A pair of tyrosines one helical turn apart dominates this site, offering a nearby binder both flat aromatic surface and polar hydroxyl groups. They belong to an HTH araC/xylS-type domain-containing protein from Eubacteriales, a member of a family whose helix-turn-helix domains typically bind DNA. The binder was a nanobody of 120 residues, and both chains are numbered sequentially from their first residue.

Target sequence: MENVLLLRDNASGRKYSDILLKAKSYITENYMQEDMSLNRLASHVNMSPSYFSSVFSQESGMTFVEYLTEVRMDKAKELLMCSNQKTSEIGYQVGYKDSHYFNYIFKKTQKCSPKEYRLRGKKVPEINLLQKISNI

Starting nanobody: QVQLQESGGGLVQAGGSLRLSCAASGSIISIQLMGWYRQAPGKQRELVAHSDDDGDAKYADSVKGRFTISRDNAKNTVYLQMNSLKPEDTAVYYCNAIAQLALQPPLRYWGQGTQVTVSS

Predicted structure:
Amino acid sequence: MENVLLLRDNASGRKYSDILLKAKSYITENYMQEDMSLNRLASHVNMSPSYFSSVFSQESGMTFVEYLTEVRMDKAKELLMCSNQKTSEIGYQVGYKDSHYFNYIFKKTQKCSPKEYRLRGKKVPEINLLQKISNI
Amino acid sequence: QVQLQESGGGLVQAGGSLRLSCAASGSIISIQLMGWYRQAPGKQRELVAHSDDDGDAKYADSVKGRFTISRDNAKNTVYLQMNSLKPEDTAVYYCNAIAQLALQPPLRYWGQGTQVTVSS
């Protein structure tokens, strides 16, 4: 009775964990494509979009759209710090054709504009200042 | 699908005022950006104003101080109050929204456009 339900839950958990890993790998390889979609990802893991969405949310604790946004923002922050590219070019590289939307979603998630983020990062953060002092 | 329905365009004398409205309908989870672009004959379509879902507004320099954007999030509607209109404001004004439907990433949607003509 309870053992049968527990066995099902464990088997489902391993299946869903494998699906999550496959999905995250696909997102890591394709996040920059503007047309990255739930439908493409669900097809990649051979599931319907609604079923996949439920599994992804259950196993990762966030929706596909939230996870995709996080991946794109992490890459955008890297490009802001490691290059002098225009913020519109960075938005395009991480999957946002619309620069106004890129500015919106970056500010919404990071609590500052892309421009402000770059300027803040080019100041000497406390950790970077400590590294600079120790190298003297 | 998202439909954007515009109203309030027309003919007005220079110095006059118009109020545009645009209502979004469809199976919408959220509207993240909503606003107005315009296109004059022979020119590129340009941003006039947009408002995000927190009420932050951005304006083209050519309209600052004369135009005011506002949103009614309960009605999925954006308004553009256009004061002190000039002949150079003559254009087709397009409602624009970036909206999330269902489980998909947000997409951009356009209205059909409404003509604003400012006579001298």

The tyrosines are the target's Tyr101 and Tyr104. Beside them lie His100, Asp98 and two lysines, Lys107 and Lys108, while a second patch is formed by Ser37, Leu38, Asn39, Ser53, Phe64 and Val65. In the starting model, the nanobody's CDR1 and CDR2 covered the tyrosines and lysines, and its CDR3 reached across to the second patch. Structures and binding effects alike were computed, not measured, and either could be wrong.

The first variant changed glutamine 32 to valine, in CDR1. The affinity conferred by this substitution was predicted to trail that of the baseline by a wide margin, so the starting design was kept. Gln32 had hydrogen-bonded to the target's Tyr101 and packed against both tyrosines. Valine cannot make a side-chain hydrogen bond, which may be why the model found no binding arrangement it could trust.

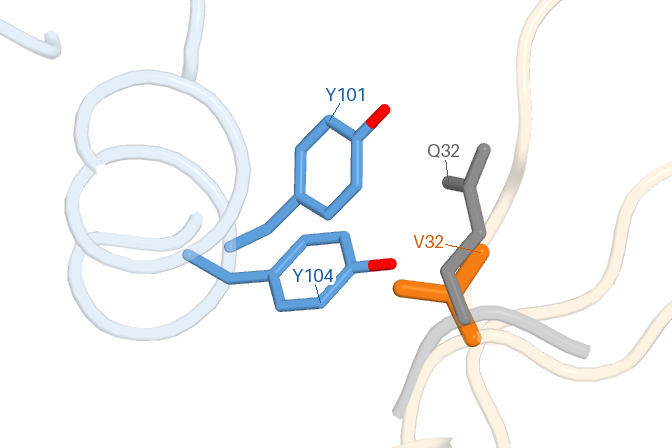
Glutamine 32 to valine, with the old side chain in gray, the new one in orange, and the target's Tyr101 and Tyr104 in blue. Here and below, any dashes link polar atoms that lie close in one sampled model; the text goes by what most predictions agree on, which may be fewer bonds.

Next came aspartate 53 to glutamate, in CDR2. Its predicted effect was neutral for binding, and the baseline stayed as it was. Asp53 hydrogen-bonded to the target's Tyr104, packed against it and formed a salt bridge with Lys108. Glutamate kept all three contacts, presumably because it carries the same negative charge on a side chain only slightly longer.

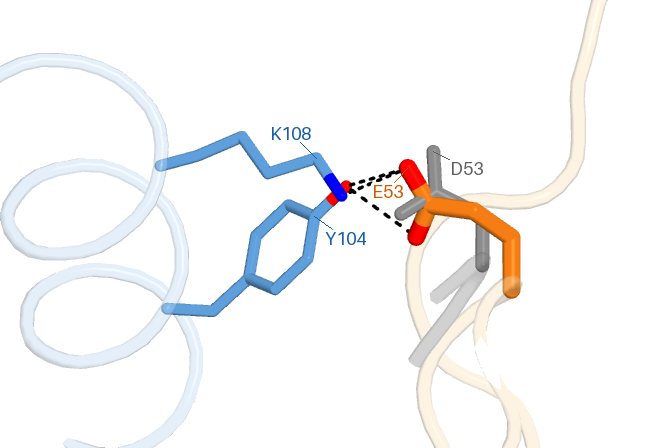
Aspartate 53 to glutamate, shown with the target's Tyr104 and Lys108.

In the following variant, leucine 33 in CDR1 became tryptophan. Affinity for the target after this substitution was predicted to be greatly reduced, and it was not carried forward. Leu33 had rested against Tyr101 and Tyr104. No reliable pose emerged for the tryptophan, so there were no new contacts to compare; its much larger side chain may simply have been too big for the space.

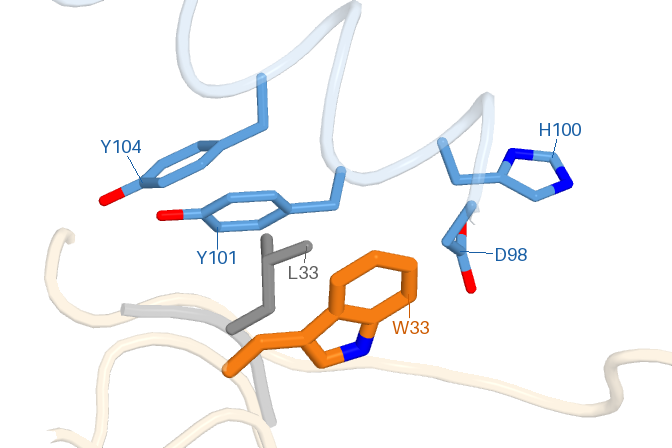
Leucine 33 to tryptophan, shown with the target's Asp98, His100, Tyr101 and Tyr104.

Position 32 was then changed from glutamine to histidine. On this substitution, binding was predicted to improve, and histidine 32 entered the baseline. The listed contacts did not change: like glutamine, histidine hydrogen-bonded to Tyr101 and packed against both tyrosines. The gain may reflect a side chain that is both polar and aromatic, though the contacts alone do not show it.

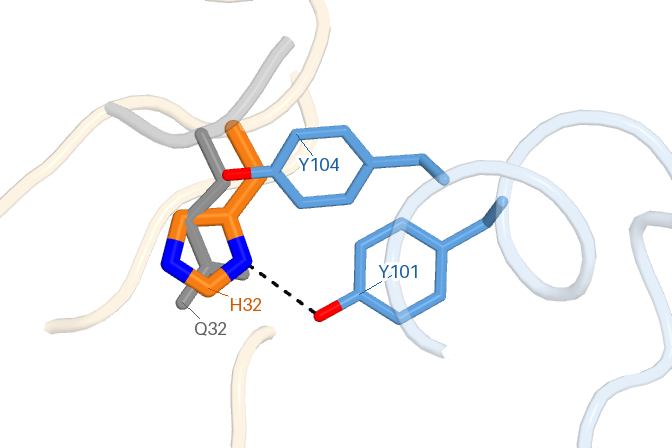
Glutamine 32 to histidine, shown with the target's Tyr101 and Tyr104.

A double variant combined histidine 32 to phenylalanine with aspartate 53 to lysine. The affinity conferred by the pair was predicted to fall far short of the baseline's, and both were dropped. Phenylalanine keeps an aromatic ring but cannot hydrogen-bond to Tyr101 through its side chain, and lysine puts a positive charge where Asp53 had paired with the target's Lys108. Either change could plausibly have done harm, but the model gave no dependable pose and the two effects cannot be separated.

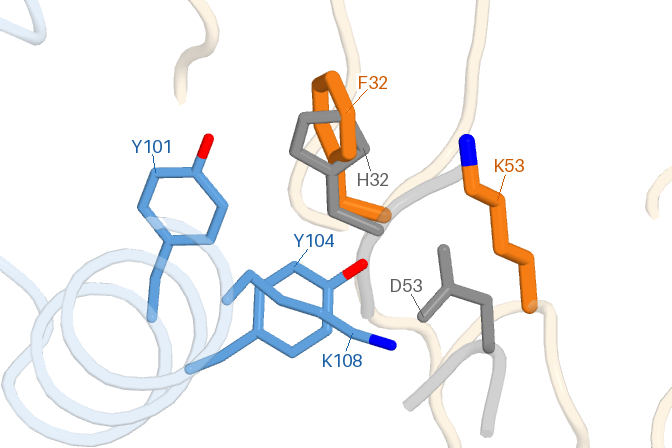
Histidine 32 to phenylalanine and aspartate 53 to lysine, shown with the target's Tyr101, Tyr104 and Lys108.

At the other end of the interface, glutamine 104 in CDR3 was changed to glutamate. The predicted effect was favorable for binding, and glutamate 104 joined the baseline. The glutamine side chain had hydrogen-bonded to the backbone of Leu38 and to the side chain of Asn39. Glutamate kept those bonds, added one to the backbone of Asn39, and packed against Ser37 and Leu38. The negatively charged, strongly hydrogen-bonding carboxylate probably suited this polar stretch better.

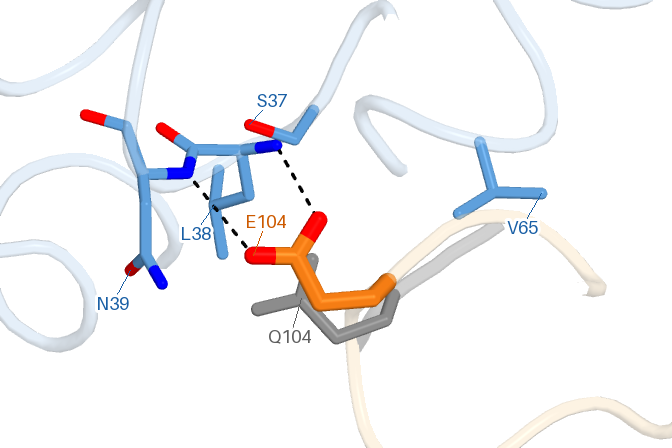
Glutamine 104 to glutamate, shown with the target's Ser37, Leu38, Asn39 and Val65.

Two more CDR3 substitutions were made together: alanine 102 to glycine and arginine 108 to serine. Affinity for the target after this pair was predicted to be improved, and both were carried forward. Residue 102 had no steady contact with the target before or after. Arg108 had packed against the target's Asp98 and formed a salt bridge with it, and Ser108 made no steady contact at all. The contacts therefore do not explain the gain, nor do they show which substitution was responsible.

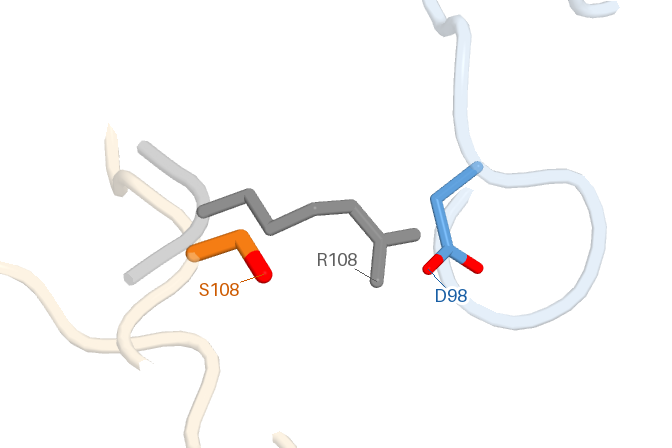
Arginine 108 to serine, shown with the target's Asp98.

Leucine 33 was revisited in this new baseline, where it packed against His100 as well as the two tyrosines, and was shortened to valine. On this substitution, binding was predicted to suffer, and leucine was retained. Valine touched only Tyr104, and the binder's Ile98 lost its packing against the target's Asp98. The smaller side chain probably filled the space less well.

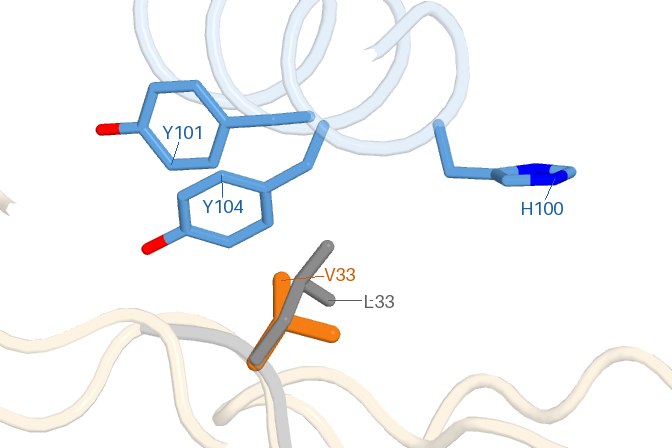
Leucine 33 to valine, shown with the target's His100, Tyr101 and Tyr104.

Leucine 33 to tryptophan was also repeated in the new baseline. Its predicted affinity again trailed the baseline's by a wide margin, and it was set aside. This time the pose could be read. Tryptophan still packed against His100, Tyr101 and Tyr104, and Pro105 gained contact with Leu68. But His32 lost its packing against Tyr104, His50 against His100, and Ile98 against Asp98. The likeliest reading is that the bulky side chain held its own place at its neighbors' expense.

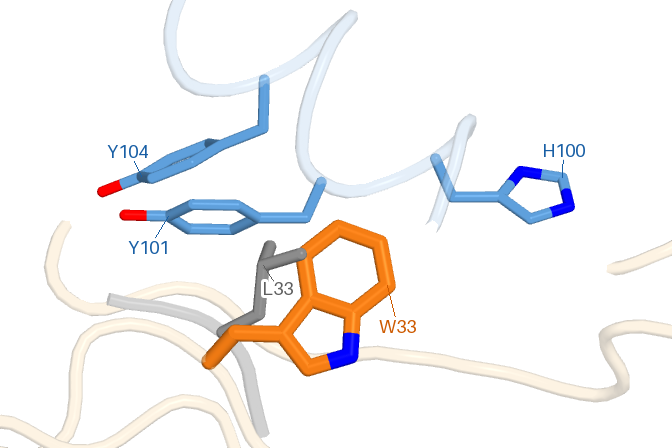
Leucine 33 to tryptophan in the later baseline, shown with the target's His100, Tyr101 and Tyr104.

Another CDR3 pair joined leucine 103 to glutamate with proline 105 to alanine. The predicted effect was unfavorable for binding, and neither was kept. Leu103 had packed against the target's Leu38; glutamate gave that up for a hydrogen bond to Ser53. Pro105 had packed against Phe64 and Val65, whereas alanine made only slight contact with Val65. Glu104 also lost its bond to the Asn39 side chain. Lost nonpolar contact may account for the decline, but the share of each substitution is unknown.

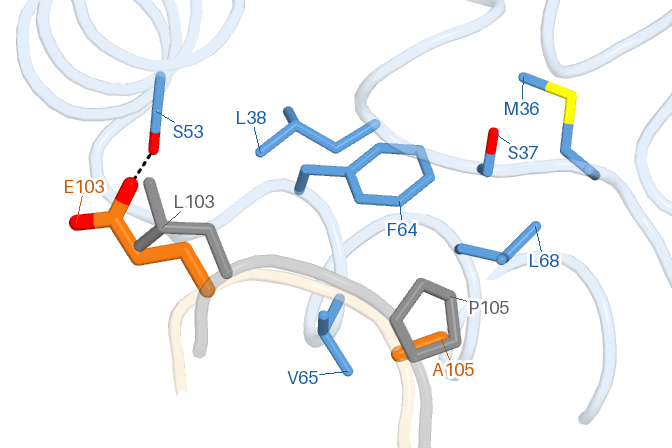
Leucine 103 to glutamate and proline 105 to alanine, shown with the target's Met36, Ser37, Leu38, Ser53, Phe64, Val65 and Leu68.

Aspartate 53 was next changed to glutamine. Affinity for the target after this substitution was predicted to be reduced, and aspartate stayed. Glutamine is polar but uncharged, so the salt bridge with Lys108 disappeared, and only a marginal touch on Tyr104 remained. Nearby, Asp54 lost its own salt bridge with Lys108, and Leu33 its contact with His100. The missing negative charge is a reasonable explanation.

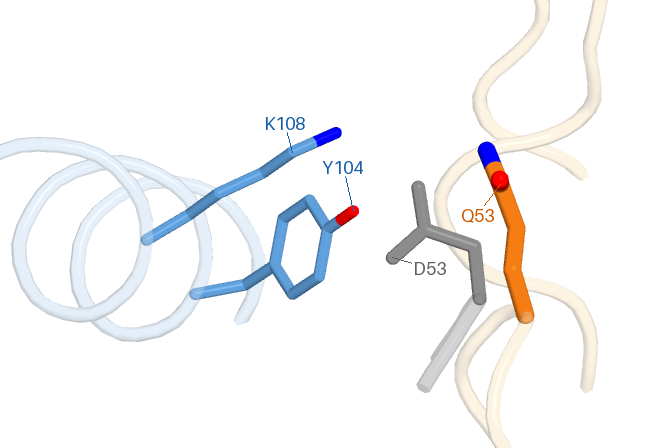
Aspartate 53 to glutamine, shown with the target's Tyr104 and Lys108.

Leucine 33 was then replaced by lysine. On this substitution, binding was predicted to suffer badly, and the baseline was unchanged. Leucine's nonpolar side chain had packed against His100 and both tyrosines. A charged lysine is probably a poor replacement there, although without a credible pose its actual contacts remain unknown.

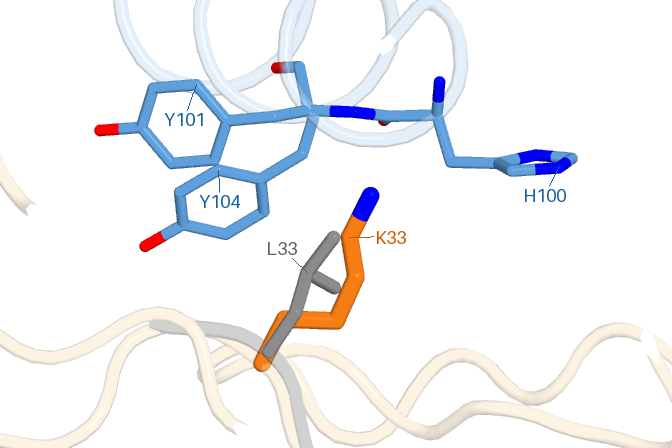
Leucine 33 to lysine, laid onto the earlier design's pose with the target's His100, Tyr101 and Tyr104.

A further double variant paired histidine 32 to leucine with leucine 103 to glycine. The affinity conferred by the two together was predicted to trail that of the baseline, and neither was adopted. Leu32 still packed against Tyr101 and Tyr104 but lost the hydrogen bond to Tyr101. Gly103, with no side chain to speak of, only grazed Leu38, Phe64 and Val65. Both losses fit the result, which cannot be divided between them.

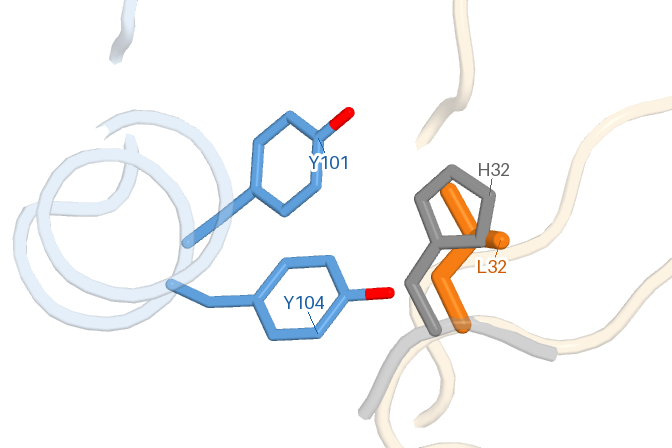
Histidine 32 to leucine, shown with the target's Tyr101 and Tyr104.

Glutamate 104 was next returned to glutamine, on its own. The predicted effect was strongly unfavorable for binding, so glutamate remained. Glutamine held on to the backbone of Leu38 and the side chain of Asn39, but lost the bond to the Asn39 backbone and the packing against Ser37. This mirrors the earlier gain and again suggests that the acid's charge matters here.

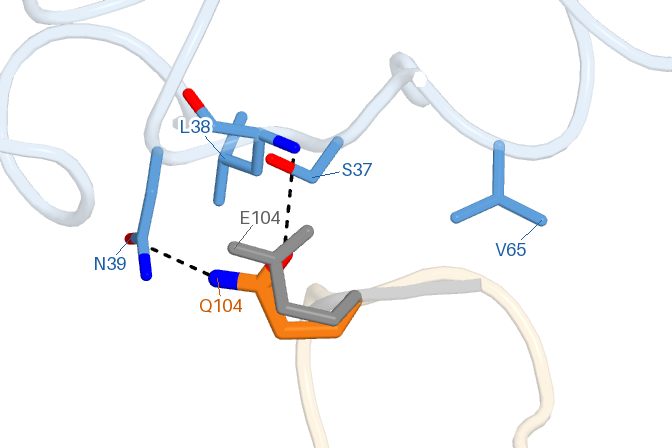
Glutamate 104 to glutamine, shown with the target's Ser37, Leu38, Asn39 and Val65.

The same return to glutamine 104 was also combined with histidine 32 to glutamine. Affinity for the target after this pair was predicted to be greatly reduced, and the baseline held. Gln32 kept the bond to Tyr101 and the packing against both tyrosines, while Gln104 showed the same losses as before. The change at 104 was enough to cause a large predicted drop alone, so this pair says little about position 32.

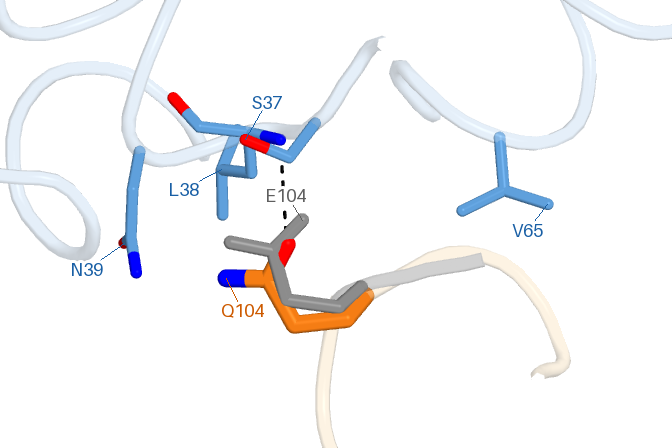
Glutamate 104 to glutamine from the double variant, shown with the target's Ser37, Leu38, Asn39 and Val65.

The best design overall was therefore the one carrying histidine 32, glycine 102, glutamate 104 and serine 108, with predicted binding far better than that of the starting nanobody.

Final nanobody: QVQLQESGGGLVQAGGSLRLSCAASGSIISIHLMGWYRQAPGKQRELVAHSDDDGDAKYADSVKGRFTISRDNAKNTVYLQMNSLKPEDTAVYYCNAIAQLGLEPPLSYWGQGTQVTVSS

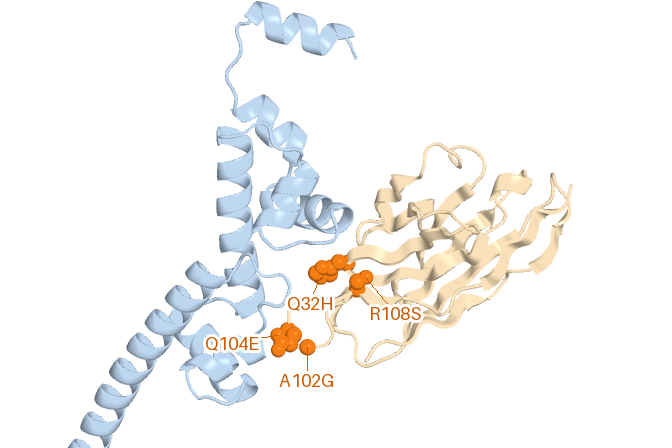
The whole final complex, with the target in pale blue, the binder in pale orange, and side chains that differ from the start as orange spheres.

For this target, the predictions favor a binder that treats the site as two linked patches. Over Tyr101 and Tyr104, position 32 calls for a side chain that can hydrogen-bond as well as pack, with histidine preferred to glutamine; valine failed there alone, while phenylalanine and leucine were tested only alongside other changes. Position 33 wants a nonpolar side chain of leucine's size, since valine, tryptophan and lysine were all predicted to be worse. Facing Lys108, position 53 needs a negative charge: aspartate and glutamate served equally, uncharged glutamine was worse, and lysine fared badly as part of a pair.

On the second patch, position 104 favors glutamate, which engages Ser37, Leu38 and Asn39. Leu103 and Pro105 appear to supply useful nonpolar contact with Leu38, Phe64 and Val65, so polar or very small replacements look risky, though neither position was tested alone. Finally, a salt bridge to Asp98 seems dispensable: the design was predicted to improve when Arg108 was lost together with the change at 102, for reasons the contacts leave open.